# Shaping a nanobody against SixA

A tryptophan on a strand is the landmark of our site on SixA, a phosphohistidine phosphatase from Verrucomicrobiota. Around it lie valines, prolines and a helix bearing charged side chains. What does such a surface want from a nanobody?

Target sequence: MLLYLLRHANADTEAATDDARALSEKGRSQAEQVGRFCEAHEMHLSVVLTSPVRRAHETAVIVAEKMRAEWLVVPWLACGMHPEAALEELRAYRSHGSVMLVGHEPDFSQLAAHLLGLATATSLHVRKASLTLIDLGFFRAGAGCLQFSLPCKLM

Starting nanobody: EVQLVESGGGVVQPGGSLRLSCAASGFTLGDYFLYWYRQAAGIERELIAAITPEGLISYVDSVKGRFTISRDNSENTMYLQMNSLRAEDTGLYYCARYDGSSNSGGPPGIKIWGQGTLVTVSS

Predicted starting complex, target first:
Amino acid sequence: MLLYLLRHANADTEAATDDARALSEKGRSQAEQVGRFCEAHEMHLSVVLTSPVRRAHETAVIVAEKMRAEWLVVPWLACGMHPEAALEELRAYRSHGSVMLVGHEPDFSQLAAHLLGLATATSLHVRKASLTLIDLGFFRAGAGCLQFSLPCKLM
Amino acid sequence: EVQLVESGGGVVQPGGSLRLSCAASGFTLGDYFLYWYRQAAGIERELIAAITPEGLISYVDSVKGRFTISRDNSENTMYLQMNSLRAEDTGLYYCARYDGSSNSGGPPGIKIWGQGTLVTVSS
């Protein structure tokens, strides 16, 4: 499985609740730039899975529409995702060649560290709207091979 | 007290239709992320549909085009319209509320479940 980790783009600070924070104008521009980058490099996504949190699913929809990929809101991608729980959920998608996850920090640095067999997630800097690709041969800890991790500004 | 109560399950022939209801009490249903799950015998619960407070709706591929999630905020109720039912749709159907991204003590997840309503698709 080619596993793409996309941290949600920049979000407004003002909202009724944290979960209701929408993408800022910068965040929408970042998500569009990620979508253009993926399209320009002919990245084929079988499905985009997103956190239910507004800033995450808005990021996911912008990218998925640009890529003409199907997308689904899943509860396990919300803030506080545990790496082993994510691995178990990903088994349902093992028939998909490429899957994008849209979610949060520190969840994605923790998941990436777990898949790569790193001692700590602090070795990874996952910025807003950054894209990380891991080739996951098996659905277990230490089985991932990092292909790239790019901040949006280098796209 | 926060509760979800499913109803509308039953026995139906292949190709038939059912409408499930999920009545909420103790909270305003339209303020939360809401889900439908199903569980076949001997299998883990599977997500089938989602609706956000903003009204964004998603479905898994196995039900897309056959099932429709909706909500009526005046009745504080979510619905699942199930059409073109197949034998593989047989199972216990749950509605669920996502309990916020700011959950301070545990992994993200659904902490509020209904009791379930049984759907049997058989000839």
């Amino acid at each position: 499985m080619l596993l793409y980790l996309l941290r949600h783009a920049n979000a407004d600070t003002e909202a009724a609740t944290d979960d209701a924070r929408a993408l800022s104008e910068k965040g929408r521009s970042q998500a569009e730039q990620v979508g253009r980058f993926c399209e320009a490099h002919e990245m084929h996504l079988s499905v985009v899975l997103t956190s239910p949190v507004r800033r995450a699913h808005e990021t996911a929809v912008i990218v998925a529409e640009k890529m003409r990929a199907e997308w689904l809101v899943v509860p396990w991608l919300a803030c506080g995702m545990h790496p082993e729980a994510a691995l178990e959920e990903l088994r349902a998608y093992r028939s998909h060649g490429s899957v994008m996850l849209v979610g949060h920090e520190p969840d994605f640095s923790q998941l990436a560290a777990h898949l790569l067999g790193l001692a700590t997630a602090t070795s990874l800097h996952v910025r807003k709207a950054s894209l990380t690709l891991i080739d996951l041969g098996f659905f277990r800890a230490g089985a991932g091979c990092l292909q790239f991790s790019l901040p949006c500004k280098l796209m | 007290e926060v509760q979800l109560v499913e109803s509308g399950g039953g026995v139906v022939q292949p190709g038939g239709s059912l409408r499930l209801s999920c009545a909420a009490s103790g909270f305003t249903l339209g303020d939360y992320f809401l889900y439908w799950y199903r569980q076949a015998a001997g299998i883990e619960r599977e997500l089938i549909a989602a609706i956000t407070p903003e009204g964004l709706i998603s479905y898994v591929d196995s039900v897309k085009g056959r099932f429709t999630i909706s909500r009526d905020n005046s009745e504080n109720t979510m619905y699942l319209q199930m059409n073109s039912l197949r034998a593989e749709d047989t199972g216990l159907y749950y509605c669920a509320r996502y309990d916020g991204s700011s959950n301070s003590g545990g992994p993200p997840g659904i902490k509020i479940w209904g009791q379930g309503t049984l759907v049997t698709v058989s000839s």

Every structure and binding outcome here is computed, not measured. Numbering runs sequentially along each chain, without an antibody scheme. Mutations are always in the binder, and each mutant is built on the running best, initially the starting nanobody.

## 1. E54->I/S101->I

E54 in CDR2 rests against target R54, while S101 in CDR3 grazes target D19, V53 and C79. Would a mutant with two isoleucines outcompete the running best?

No, it is predicted to lose badly, and no reliable pose emerges. Removing an acid beside arginine may hurt, but either mutation could be responsible.

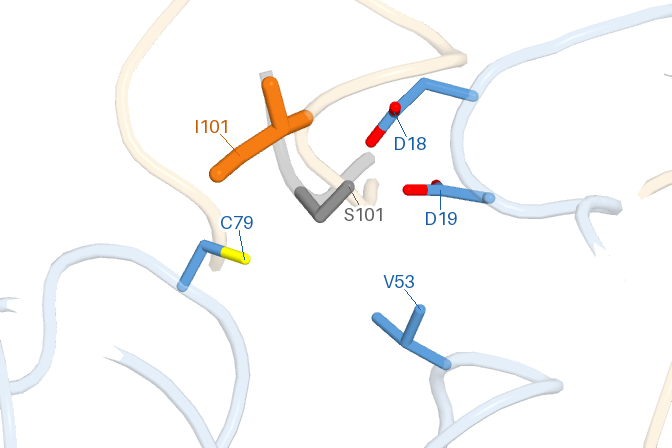
S101->I near target D18, D19, V53 and C79, overlaid on the earlier pose, with the old side chain gray, the new orange and target residues blue. Dashes in these pictures mark polar contacts in a single prediction; some don't hold up in repeat predictions, and the text doesn't count them.

## 2. G100->E

G100 in CDR3 just reaches target D19. Can glutamate here be regarded as beneficial?

No, it is modelled as strongly detrimental, leaving the binder's placement uncertain. The two acids may repel, or the loop may need glycine's flexibility.

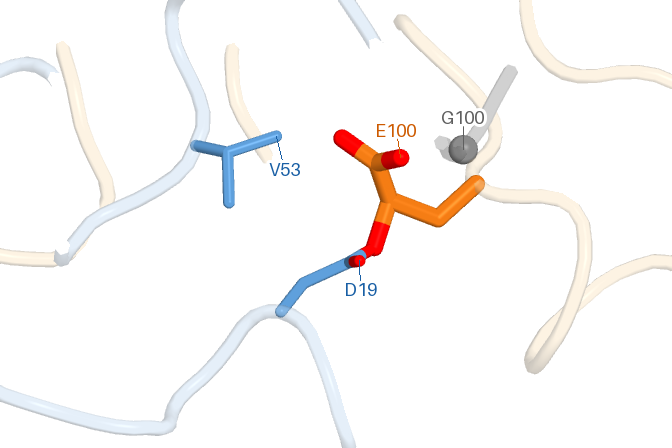
G100->E beside target D19 and V53.

## 3. F33->W/P108->Y

F33 in CDR1 covers target P52 and V53; P108 in CDR3 meets target W76, A78, G80 and M81. Suppose we swap in these larger rings. Is that an upgrade?

No, a steep predicted downgrade, with no convincing pose. Either ring might crowd its patch.

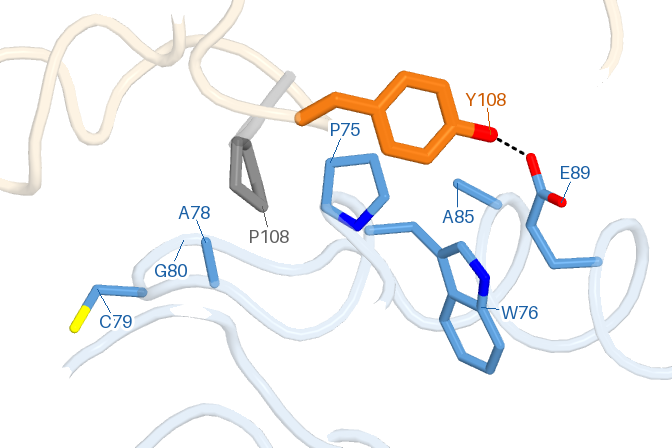
P108->Y among target P75, W76, A78, C79 and G80.

## 4. Y35->T/S58->V

Y35 in CDR1 leans on target P75. S58 in CDR2 touches target W71 and L72 and hydrogen-bonds to the backbone of V73. What verdict describes the binding consequence?

Decline, predicted to be severe. The complex has no dependable arrangement, perhaps because a ring is lost or because branched valine fits poorly against the strand.

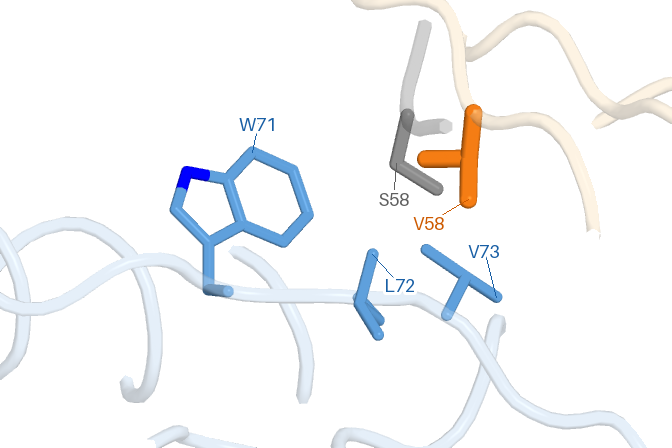
S58->V beside target W71, L72 and V73.

## 5. Y59->P

Y59 in CDR2 only brushes target L72. Would the proline mutant beat the running best?

No, it is expected to lose heavily, and its pose is unresolved. Proline lacks a backbone NH and may distort the binder strand carrying S58.

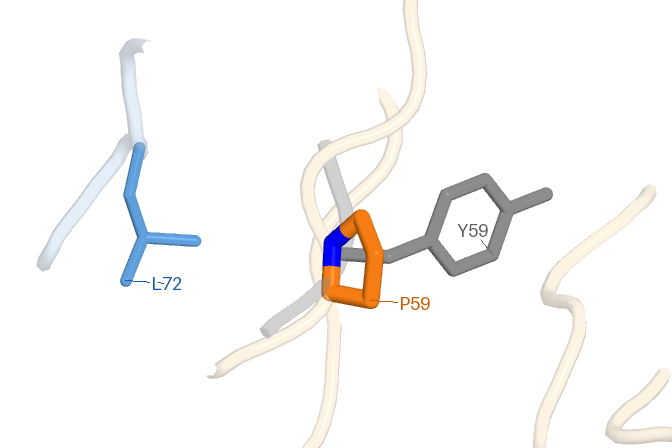
Y59->P near target L72.

## 6. Y35->W

Return to Y35 and its contact with target P75. Can tryptophan be considered beneficial?

No, it is computed to be inconsequential and is not kept. W35 retains target P75, adds P52 and hydrogen-bonds to the V73 backbone. Binder F33 gains contacts and E54 forms a salt bridge, but binder L47 leaves target V74 and binder L56 leaves target H57. Gains and losses may cancel.

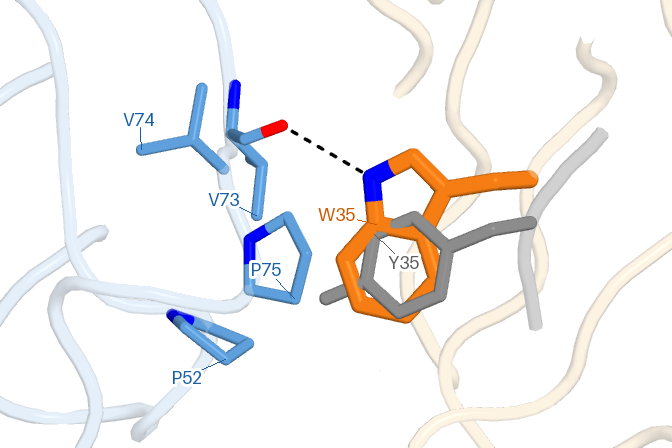
Y35->W with target P52, V73, V74 and P75.

## 7. P108->G

P108 lies against the target stretch from W76 to M81. Suppose glycine takes its place. Would that be an upgrade?

No, a predicted downgrade, without a trustworthy pose. Glycine removes the ring's packing surface and probably loosens CDR3.

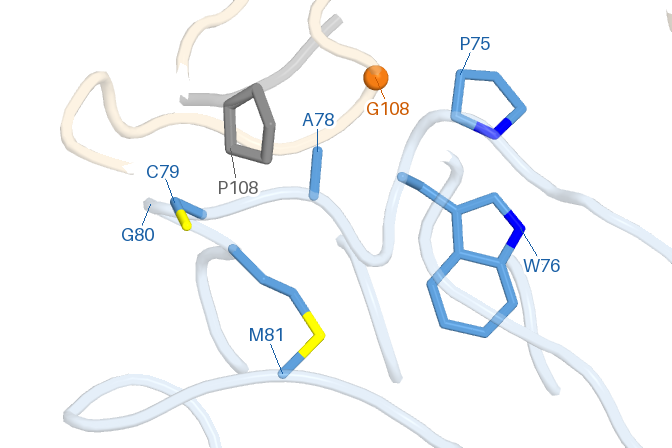
P108->G on the earlier pose, near target W76, A78, G80 and M81.

## 8. P53->I/E54->D

In CDR2, P53 has no consistent target contact, and E54 lies against target R54. Which word sums up this pair's effect?

Improvement, and a large predicted one. This mutant becomes the running best.

D54 forms a salt bridge with target R54 and a hydrogen bond to H57, despite the like charge of target E58 nearby. I53 merely skims target D19. Binder F33, A50 and T52 gain contacts with target D19, V73 and P52, respectively. The shorter acid may place its charge better, and losing proline may let the loop settle, but we cannot divide the credit.

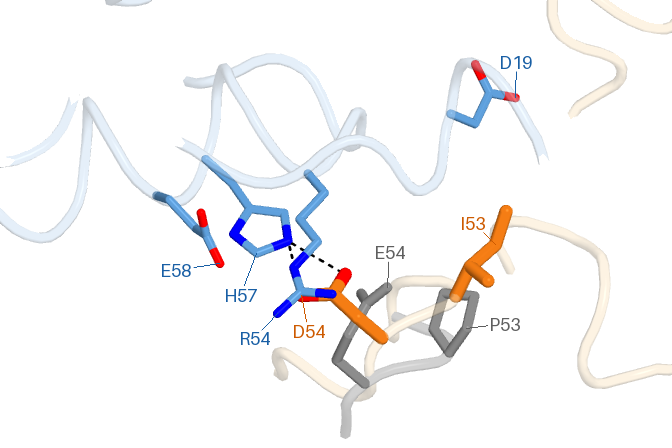
P53->I/E54->D with target D19, R54, H57 and E58.

## 9. Y59->W

Y59 still makes only glancing contact with target L72. Would tryptophan here outcompete the new running best?

No, it is predicted to lose. W59 touches that leucine just as lightly, while binder L56 loses target V61. The larger ring may nudge CDR2 out of position.

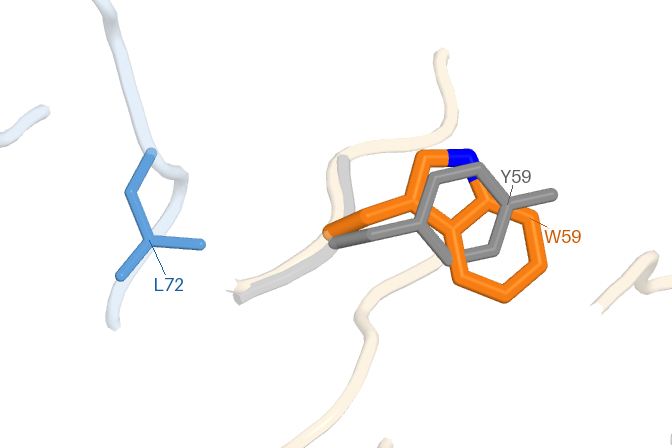
Y59->W near target L72.

## 10. I53->R/S58->I

I53 skims target D19; S58 sits along target W71, L72 and V73, bonding to the backbone. Can these mutations be regarded as beneficial?

No, they are computed to be highly detrimental. The binder adopts a different pose, with I58 against target P52 and H57, and R53 finding no steady partner. Isoleucine may not fit serine's place, though arginine could also contribute.

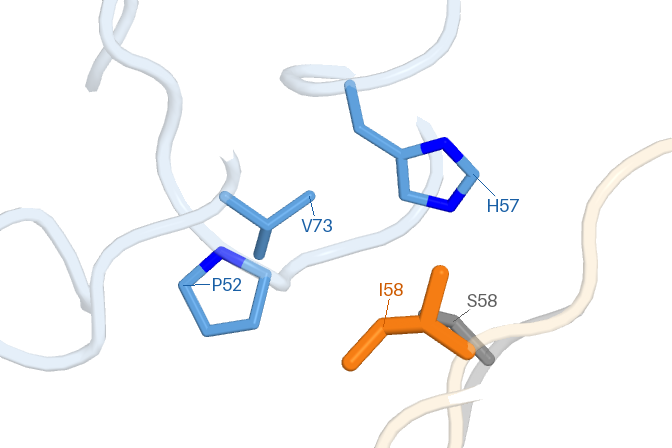
S58->I near target P52, H57 and V73, with the old binder overlaid on the new pose.

## 11. D54->Y

D54 pairs with target R54 and H57, close to E58. Suppose we substitute tyrosine. Is that an upgrade?

No, a major modelled downgrade, with no clear docking arrangement. Tyrosine cannot make the salt bridge, and its bulk probably suits this polar spot poorly.

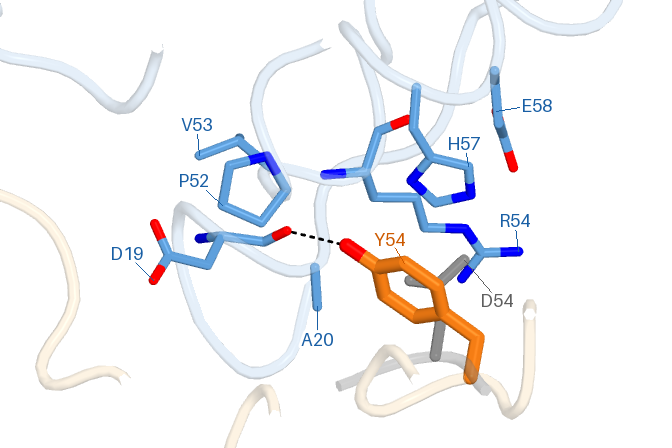
D54->Y with nearby target residues, including R54, H57 and E58.

## 12. S58->Y

Now S58 changes alone, where it hugs the target strand from W71 to V73. What happens to binding?

Decline, predicted to be steep. No credible pose results. Together with the valine and isoleucine mutants, this suggests that close approach to the strand requires a small residue.

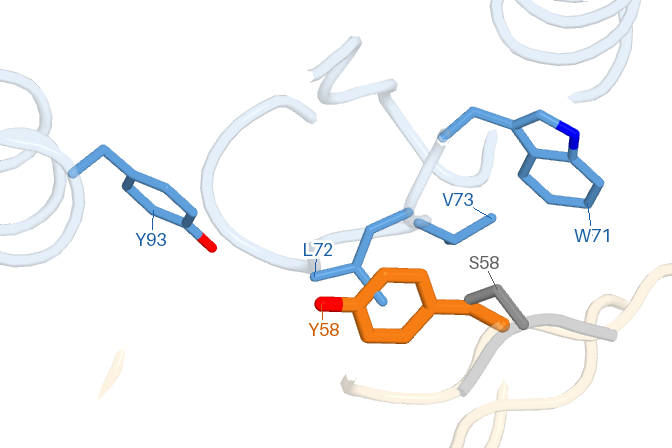
S58->Y on the earlier pose, beside target W71, L72, V73 and Y93.

## 13. F33->Y/L56->W

F33 contacts target D19, P52 and V53; L56 in CDR2 nestles among target H57, V61 and W71. Would this mutant outcompete the running best?

No, it is expected to fall far behind. Y33 hydrogen-bonds to target D19 and keeps P52 but loses V53, while W56 retains leucine's partners. Binder E44 also approaches target E88. Crowding or repulsion might outweigh the new bond; neither mutation is tested alone.

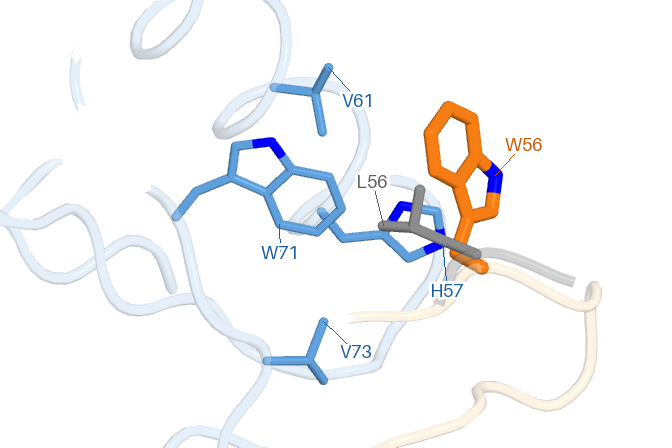
L56->W among target H57, V61, W71 and V73.

## 14. I57->V/Y59->F

In CDR2, I57 grazes target W71, and Y59 grazes target L72. Can trimming a methyl and a hydroxyl count as beneficial?

No, it is predicted to be very detrimental. Both light contacts persist, and binder Y35 and Y98 gain others, but the contacts that binder F33, A50 and T52 acquired in mutant 8 vanish. One or both original residues may support CDR2's shape.

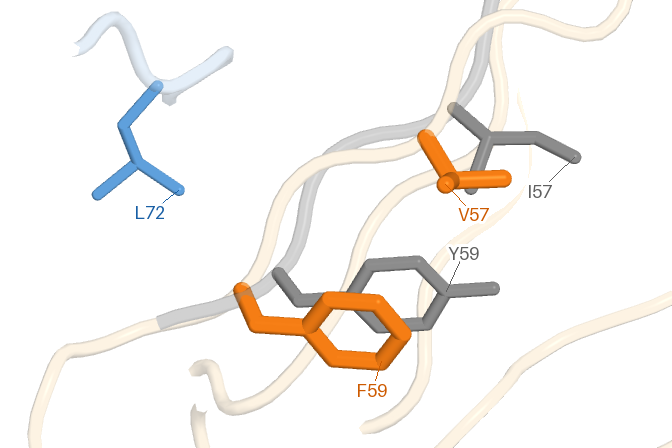
I57->V/Y59->F near target L72.

## 15. Y35->K

Y35 still rests on target P75. Suppose lysine replaces it. Would binding be upgraded?

No, the prediction is a sharp downgrade, with no settled pose. Aromatic faces stack well on proline, which could explain why tryptophan is tolerated here while the lysine and threonine mutants fare poorly.

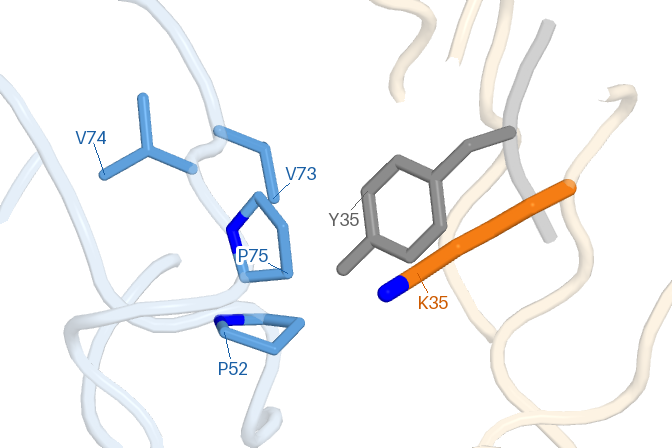
Y35->K with target P52, V73, V74 and P75.

## 16. N103->Y

N103 in CDR3 lightly touches target T17 and D19. What is the binding consequence?

None: the two are predicted to be about level, so asparagine stays. Y103 reaches target G80, but binder L56, Y98 and P108 lose target V61, A78 and G80, respectively. It looks like an even trade.

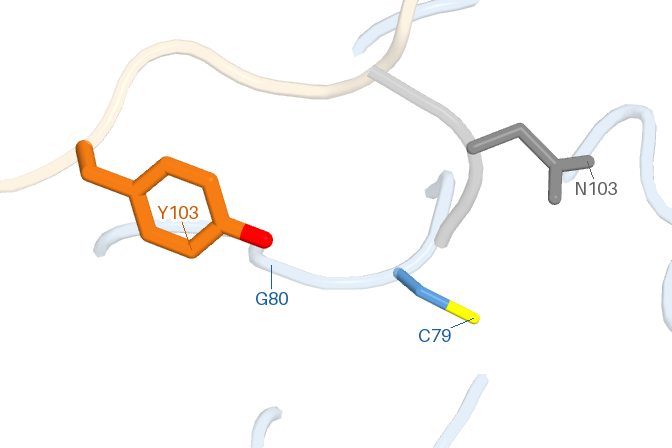
N103->Y near target C79 and G80, with the old binder overlaid on the new pose.

## 17. I110->Y

I110 in CDR3 lies against target P75. Would the tyrosine mutant outcompete the running best?

Yes, it is predicted to, and it becomes the running best. Yet Y110 has no consistent target contact, and binder L56 and Y98 lose target V61 and A78, respectively. The contacts do not explain this gain.

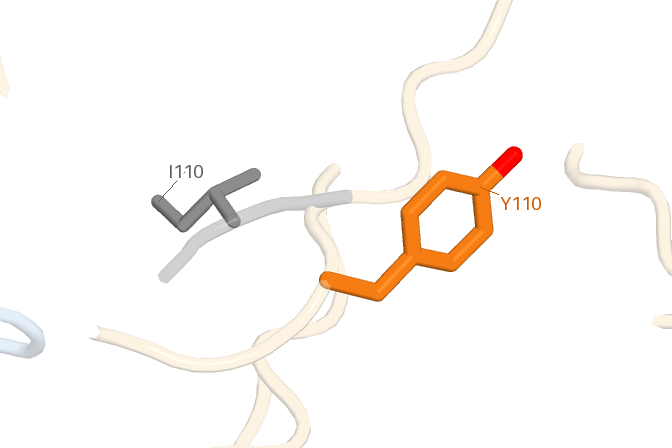
I110->Y, with the old binder overlaid on the new pose and no target residue close enough to draw.

## What does this target want?

The best design overall carries P53->I/E54->D/I110->Y and is predicted to bind far better than the start.

Its sequence: EVQLVESGGGVVQPGGSLRLSCAASGFTLGDYFLYWYRQAAGIERELIAAITIDGLISYVDSVKGRFTISRDNSENTMYLQMNSLRAEDTGLYYCARYDGSSNSGGPPGYKIWGQGTLVTVSS

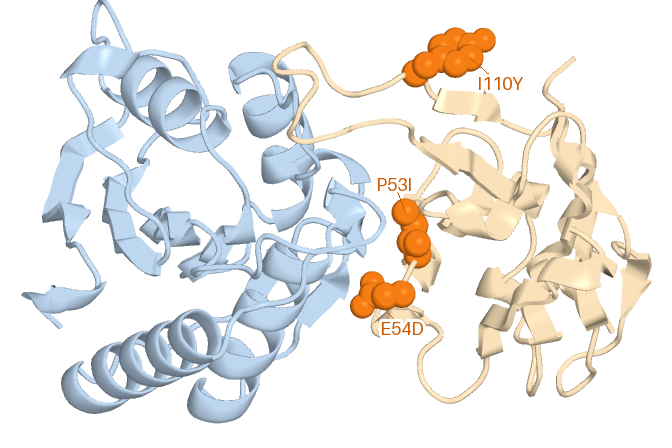
The whole final complex, with the target pale blue, the binder pale orange and the mutated side chains as orange spheres.

The predictions favor an interface centered on CDR2: aspartate at 54 facing target R54 and H57, accompanied by isoleucine at 53; leucine at 56 against target H57 and W71; and a small serine at 58 bonding to the target V73 backbone. Binder A50 and T52 add packing, while framework L47, V60 and K64 meet target V74, L72 and E70, the last through a salt bridge.

They also favor aromatic rings against the target's prolines, with binder F33 on P52 and binder Y35 and Y98 on P75. In CDR3, they favor keeping G100 and P108 and placing tyrosine at 110.

They disfavor bulk at binder position 58, losing the acid at 54, lysine at 35, glutamate at 100 and enlarging 33 and 56 together. Even binder Y59, which hardly meets the target, appears worth preserving, since every mutant that alters it is predicted to bind less well.